# Side-chain substitutions in a nanobody modelled against bacterioferritin

## The starting design

The starting design is a nanobody that lies across a largely helical face of bacterioferritin, a bacterial iron-storage protein. All structures and changes in binding described here are computed, and none has been measured.

Target sequence: MRGHQEVVEALNAILSAELAAINQYYVHYKMCENWGYSKLAGKKREESLEEMRDADHLIERILFLGGVPNMQRMNPVCVGEDPIEQHRLDLEMELEATKRLNEAIRLSHENGDNGTRHLLEEMLESEESSVDWLEAQLGIVEKIGEAAYLAEQM

Starting nanobody, numbered sequentially along the chain: QVQLQESGGGLVQAGGSLRLSCAASGSSVSKYMMDWDRQAPGKQRELVATIAPSGFIFYADSVKGRFTISRDNAKNTVYLQMNSLKPEDTAVYYCNAQETGRGGERDSYWGQGTQVTVSS

This is the structural model for those sequences.
């Protein structure tokens, strides 16, 4: 046993959110693909793969700390009915992820677990990059309108 | 830098089975997130299955329960066991290795593909 139980519990809470993010981005990828928005589909696919990489790193860290990864619990998956709603739901999910990561970073520091802190800080940078991209997309939609935005996404 | 070679494709009747192999050289498959993707004529390439370094596995809904991804580190090979094949599984199947590191550029390496044809 190498880790603190409360750190392991925090990592499993993040894993629950990552599992939901994998599926939410996957479904949005397939929906955008079905609608013919190839560029959006490609981006959502890459976001799903990134969340898979994050889940993989979390599993490895939980095991290293002597914990058991919880693969049975998954946060709610929120599916948007059009690409703009999908962007808003994905942004909400990413913002909640940044809050959760910041809390777990604080907890890891307080428990002297800098290995976990480092992992979570790298994940936070990735999630903030996704937030930045999503906010930019929604800003573009506001400036040029949905139809023009979607025409550029084919 | 990893090089990938797919094999095991072919013609099979609906309901049949095939096992695809993705043999790697130049680096270990255990370092990468290993994907199987497929592309049918006139369609975009789609994700089929993933196996990550920790053993995390993801399946596309269309293949879940029918396909199994696995990794043999001693043979440096990733497999896709495809059971209960349907005509809509007809595609070129590609193996992909993607770096999982967070610093800098993440490279992706593709094989040449292997054809799977499922007759009705």
């Amino acid at each position: 046993m190498r880790g603190h139980q409360e750190v392991v519990e925090a990592l499993n809470a993040i894993l629950s959110a990552e599992l939901a993010a994998i599926n939410q981005y996957y479904v949005h990828y397939k929906m955008c693909e079905n609608w013919g928005y190839s560029k959006l589909a490609g981006k959502k696919r890459e976001e799903s793969l990134e969340e898979m990489r994050d889940a993989d790193h979390l599993i490895e860290r939980i095991l290293f700390l002597g914990g058991v990864p919880n693969m049975q619990r998954m946060n709610p998956v929120c599916v948007g009915e059009d690409p703009i709603e999908q962007h808003r739901l994905d942004l909400e999910m990413e913002l909640e992820a940044t809050k959760r990561l910041n809390e777990a970073i604080r907890l890891s520091h307080e428990n002297g677990d800098n290995g976990t802190r480092h992992l979570l800080e790298e994940m936070l940078e990735s999630e903030e990059s996704s937030v930045d991209w999503l906010e930019a997309q929604l800003g573009i939609v506001e400036k040029i309108g949905e139809a023009a935005y979607l025409a550029e996404q084919m | 830098q990893v090089q990938l070679q797919e094999s095991g494709g072919g013609l099979v009747q609906a309901g049949g089975s095939l096992r695809l192999s993705c043999a790697a050289s130049g680096s270990s498959v255990s370092k990468y997130m290993m994907d199987w993707d497929r592309q049918a004529p006139g369609k975009q390439r789609e994700l089929v299955a993933t196996i990550a370094p920790s053993g995390f596995i993801f399946y596309a809904d269309s293949v879940k329960g029918r396909f199994t991804i696995s990794r043999d580190n001693a043979k440096n090979t990733v497999y896709l066991q495809m059971n209960s094949l349907k005509p809509e599984d007809t595609a070129v199947y590609y193996c992909n290795a993607q770096e999982t590191g967070r610093g800098g550029e993440r490279d992706s390496y593709w094989g040449q593909g292997t054809q799977v044809t499922v007759s009705s």

In CDR2, F56 and F58 cover a hydrophobic patch around the target's I22, Y26, M52 and I59, while S54 hydrogen-bonds to the target's D56. CDR3 runs over more polar ground, including the target's E50, R53, D54 and H57. The framework also takes part, with D37 and E46 forming salt bridges to the target's R45 and K30, respectively. Each variant is made from, and compared with, the best design so far, called the working design.

## S54M + R102N

Besides bonding to the target's D56, S54 rests against its I59 and E60. R102, in CDR3, forms salt bridges with the target's E50 and D54 and lies along H57, E122 and M123. The predicted effect of replacing both is strongly negative. The variant cannot be placed reliably on the target. Losing the hydroxyl or the long charged side chain could each be responsible.

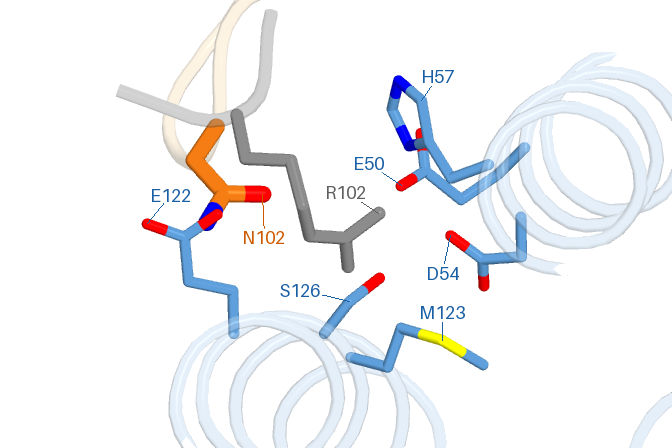
R102N beside target E50, D54, H57 and E122, with the old side chain gray, the new one orange and target residues blue. Dashes in these pictures mark polar contacts in a single prediction; the text goes by what most predictions agree on, which may be fewer bonds.

## S54G + T100I

This variant removes the S54 side chain and alters T100, whose backbone hydrogen-bonds to the target's H57. It is computed to be highly unfavorable, and its binding mode is uncertain. Glycine has no hydroxyl for the target's D56 and may loosen CDR2, although the isoleucine could also contribute.

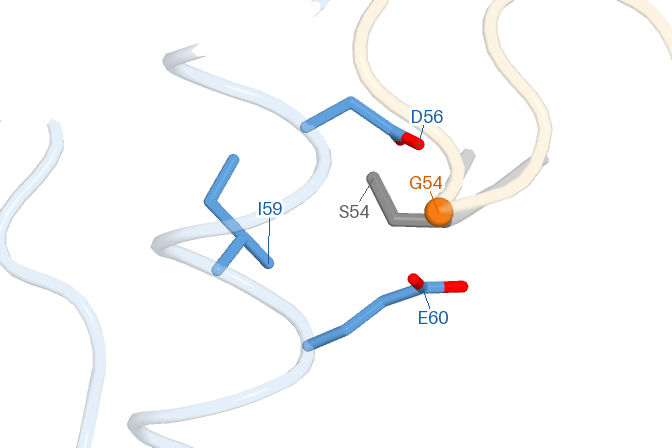
S54G laid onto the working design's pose, with target D56, I59 and E60.

## F58M + E99V

F58 sits against the target's I22, Y26 and M52, whereas E99 in CDR3 only grazes its R53. Together the substitutions are expected to reduce affinity sharply. No dependable complex emerges. The phenylalanine's fuller contact makes its loss the likelier cause, but this pair cannot establish that.

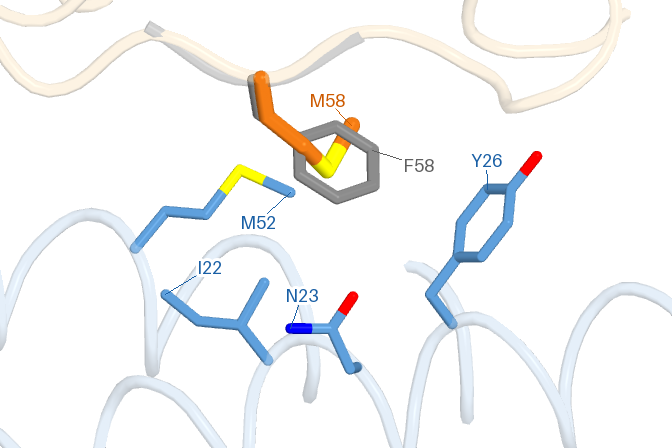
F58M superimposed on the working design's pose, near target I22, Y26 and M52.

## A52M + G101P

A52 of CDR2 lies against the target's D56, and G101 of CDR3 has no lasting contact. The variant is far inferior by the score. The new methionine reaches the target's R53 as well as D56, while the proline stays off the target. The added contact does not explain the result, which may reflect crowding at binder position 52 or a stiffened CDR3.

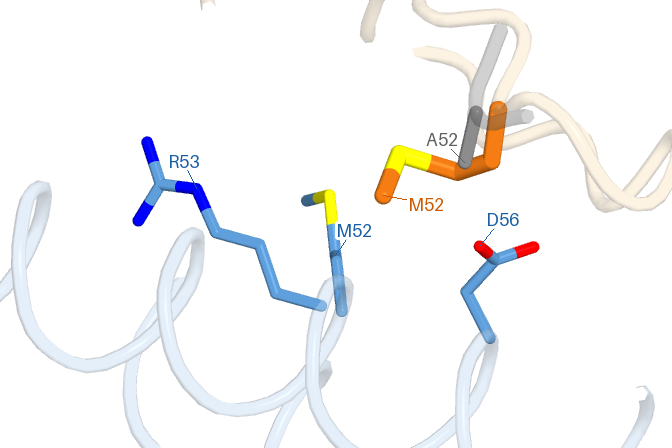
A52M with target M52, R53 and D56.

## A52I

Here the alanine next to the target's D56 is replaced alone. The change is expected to hurt considerably, and the model no longer settles on a pose. A branched side chain probably does not fit where a methyl group did, which would also be consistent with the methionine result.

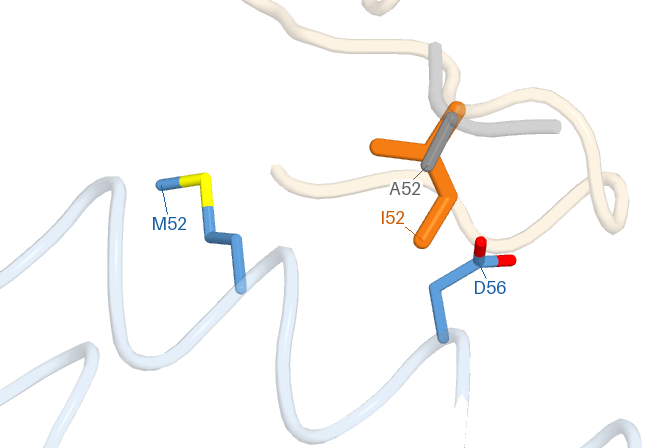
A52I beside target M52 and D56.

## F58L + R102S

Leucine replaces the ring on the target's I22, Y26 and M52, and serine replaces the arginine paired with its E50 and D54. The predicted effect is large and negative. With no trustworthy pose, the cause is unresolved, though both new side chains offer less surface to the target.

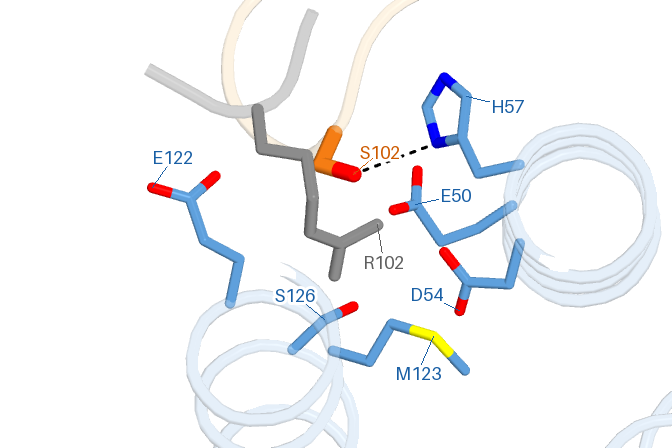
R102S with target E50, D54, H57, E122 and M123.

## A52L + S54Q

Both of these small CDR2 residues touch the target's D56, and both are enlarged. The pair is computed to be very unfavorable, leaving the nanobody's position in doubt. Glutamine can still donate hydrogen bonds, but its length, or the leucine's bulk, may hold the loop off the helix.

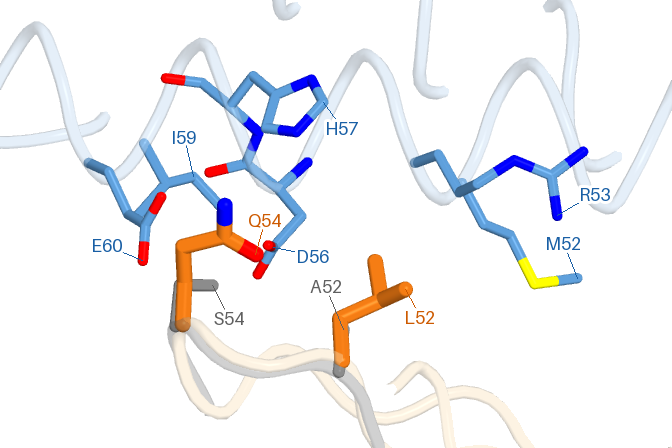
S54Q and A52L overlaid on the working design's pose, with target R53, D56, I59 and E60.

## M33L + R106H

M33 in CDR1 contacts the target's L49, M52 and R53. R106 in CDR3 forms a salt bridge with the target's E50 but also presses against the like-charged R53. The substitutions are expected to enhance affinity, and the variant becomes the working design.

L33 touches the methionine's partners only lightly. H106 hydrogen-bonds to the target's E50 and still lies against R53. Elsewhere, the backbones of binder L47 and E99 gain hydrogen bonds to the target's Y26 and R53, respectively. A mostly neutral histidine plausibly relieves repulsion while keeping a polar partner for E50, although its share cannot be separated from the leucine's.

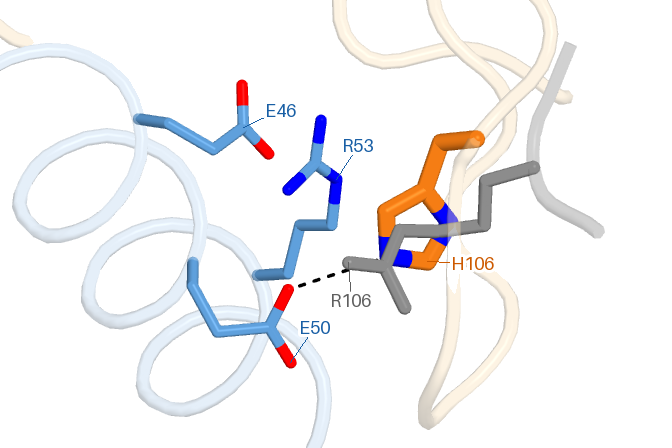
R106H with target E46, E50 and R53.

## D35E + E99D

D35 in CDR1 just brushes the target's L49, and E99 now bonds through its backbone to the target's R53. Lengthening one acid and shortening the other gives a design that is superior by the score, so both are carried forward.

E35 forms a salt bridge with the target's R45, while D99 makes only faint contact with R53. The backbone hydrogen bond to the target's Y26 passes from binder L47 to D61. The extra methylene probably brings the carboxylate within reach of R45, an attractive explanation that the paired change cannot confirm.

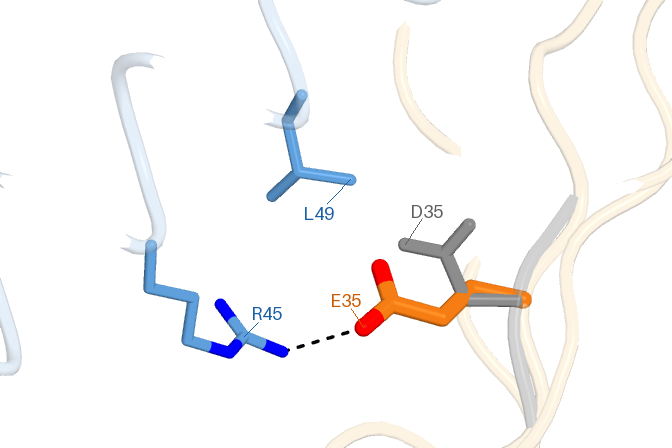
D35E with target R45 and L49.

## F58M

The phenylalanine on the target's I22, Y26 and M52 is now changed by itself. This is expected to reduce affinity greatly, and no convincing pose is found. Methionine is also hydrophobic, so the patch appears to need the breadth and rigidity of the ring. That could account for the earlier variants at this position too.

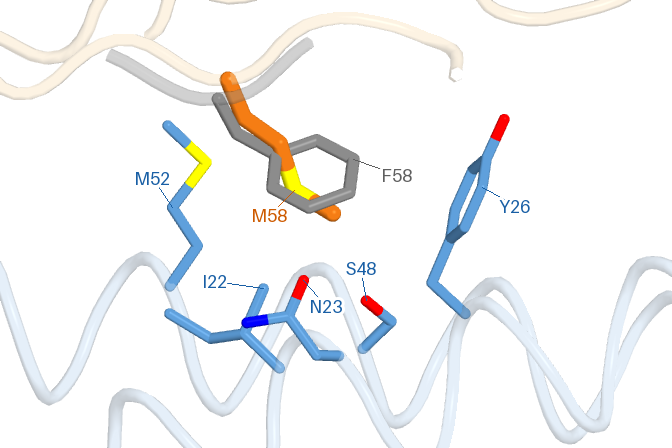
F58M beside target I22, N23, Y26 and M52.

## P53E

P53 of CDR2 makes marginal contact with the target's D56 and E60. Glutamate here is computed to be strongly unfavorable. It lies against E60, with its charge close to both target acids. Repulsion is the likely cost, perhaps compounded by losing proline's hold on the loop's shape.

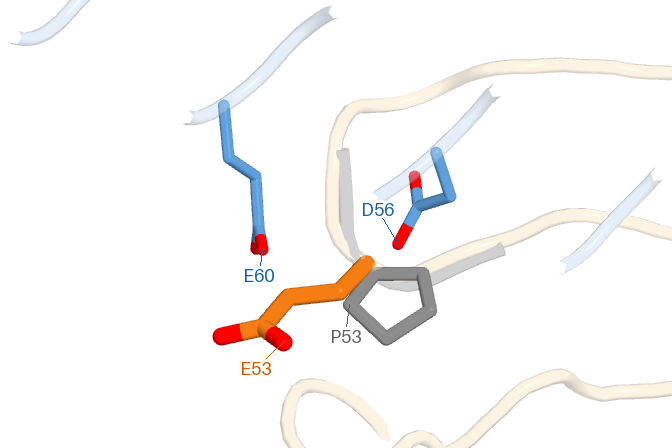
P53E with target D56 and E60.

## T50L

T50 in CDR2 rests on the target's M52. With leucine in its place, the variant is markedly inferior by the score. The contact with M52 survives, and binder F56 and G103 gain contacts with the target's A55 and E50, respectively. However, the backbone hydrogen bonds from binder L47 and D61 to the target's Y29 and Y26 disappear. The larger side chain may shift the nanobody enough to unseat its framework.

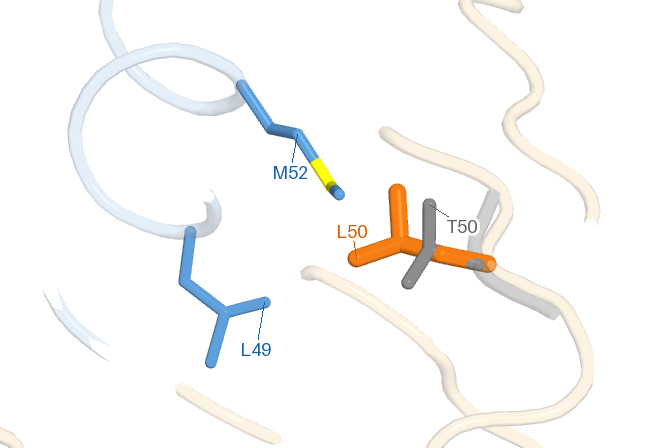
T50L with target L49 and M52.

## P53Y + S54H

Aromatic side chains replace the proline and serine that face the target's D56 and E60. The pair is expected to hurt badly, and the complex cannot be modelled with confidence. The turn may be too close to the helix to admit either ring.

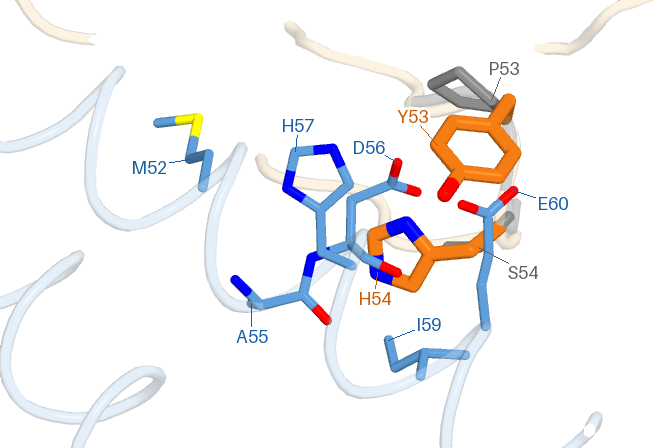
S54H and P53Y laid onto the working design's pose, with target D56, H57, I59 and E60.

## R102I

In the working design, R102 no longer bridges to the target's E50 and D54. It lies along H57 and E122 and forms a salt bridge with the latter. The predicted effect of isoleucine is positive, and the substitution is retained.

I102 nestles against the target's H57, E122 and M123. Nearby, the binder's G103 backbone gains a hydrogen bond to the target's E50, and H106 gains one to R53. The site seems to reward nonpolar contact more than charge. Asparagine and serine would offer little of that contact, though each was tried only alongside a CDR2 substitution.

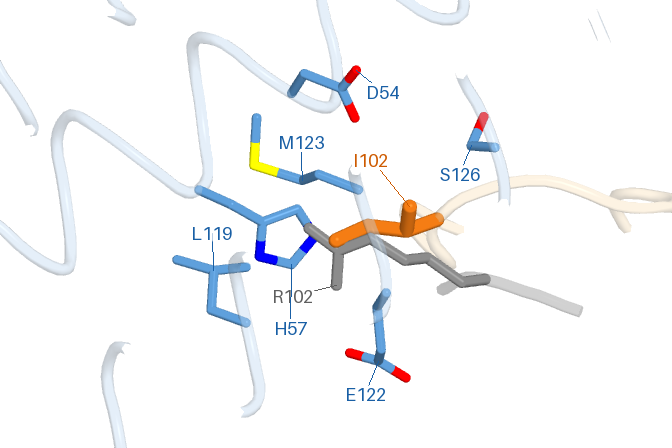
R102I among target H57, L119, E122 and M123.

## L33R + F58L

L33 now leans on the target's R53, and F58 still covers its I22, Y26 and M52. The variant is computed to be much less favorable and has no reliable placement. Arginine could be repelled by R53, but loss of the aromatic ring may be enough by itself.

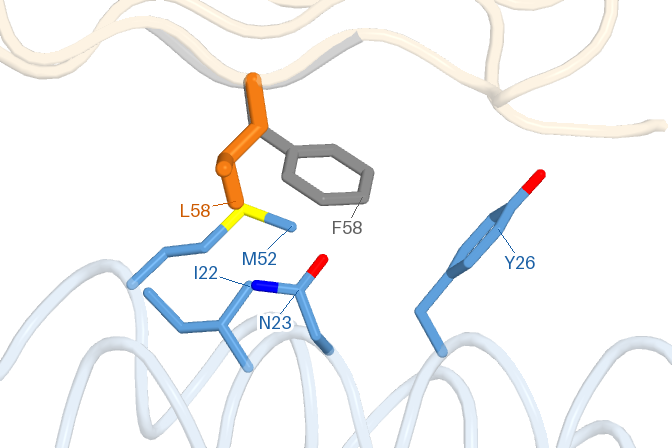
F58L overlaid on the working design's pose, with target I22, Y26 and M52.

## S54A + F58G

These substitutions strip away the hydroxyl that bonds to the target's D56 and the ring that meets its Y26. They are expected to reduce affinity severely. The pose is again undetermined, and because emptying binder position 58 could explain this alone, little is learned about the serine.

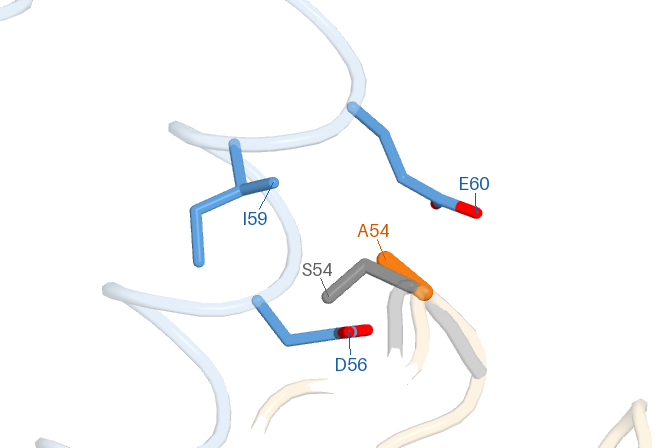
S54A superimposed on the working design's pose, with target D56, I59 and E60.

## E105P

E105 in CDR3 makes no persistent contact with the target. Proline leaves predicted binding essentially unchanged and is not adopted. It too stays clear of the target, suggesting a tolerant position, although a hydrogen bond between binder Q44 and target S38 is lost.

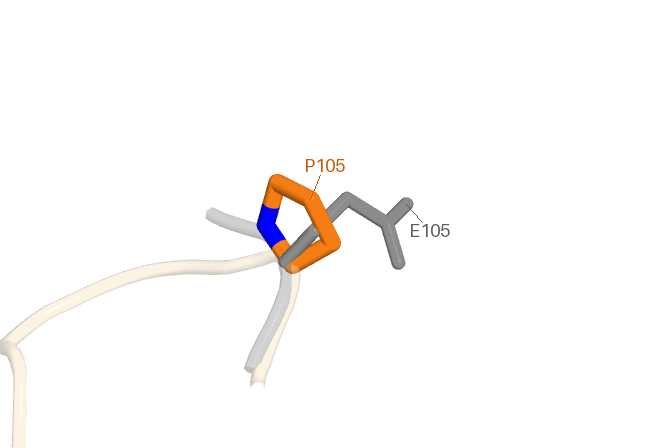
E105P, with no target residue close enough to be drawn.

## The resulting design

The best design carries M33L + D35E + E99D + R102I + R106H. It is far superior to the start by the score, and its interface is predicted with confidence.

Final sequence: QVQLQESGGGLVQAGGSLRLSCAASGSSVSKYLMEWDRQAPGKQRELVATIAPSGFIFYADSVKGRFTISRDNAKNTVYLQMNSLKPEDTAVYYCNAQDTGIGGEHDSYWGQGTQVTVSS

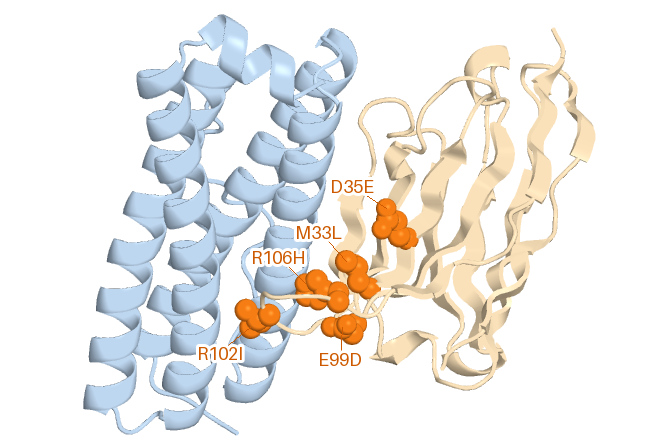
The final complex, with the target pale blue, the binder pale orange and side chains that differ from the start as orange spheres.

## What the target wants from a binder

The predictions favor an intact CDR2. Binder F56 and F58 cover the hydrophobic patch around the target's I22 and M52, and although F56 was never varied, position 58 appears to need its ring. Compact residues suit binder positions 50 and 52. Serine at 54, bonded to the target's D56, is the safest choice, though it was never changed alone.

Around this core, the predictions favor a nonpolar side chain at binder position 102, against the target's H57, E122 and M123. With less certainty, since the changes came in pairs, they favor glutamate at 35, joining D37 at the target's R45, and histidine at 106, bonding to the target's E50 and R53. Leucine at 33 and aspartate at 99 accompany these gains without separate evidence of benefit.

The features to avoid, by the same predictions, are added bulk where CDR2 meets the helix, an acid facing the target's D56 and E60, loss of the ring beside its Y26 and, more tentatively, positive charge next to its R53.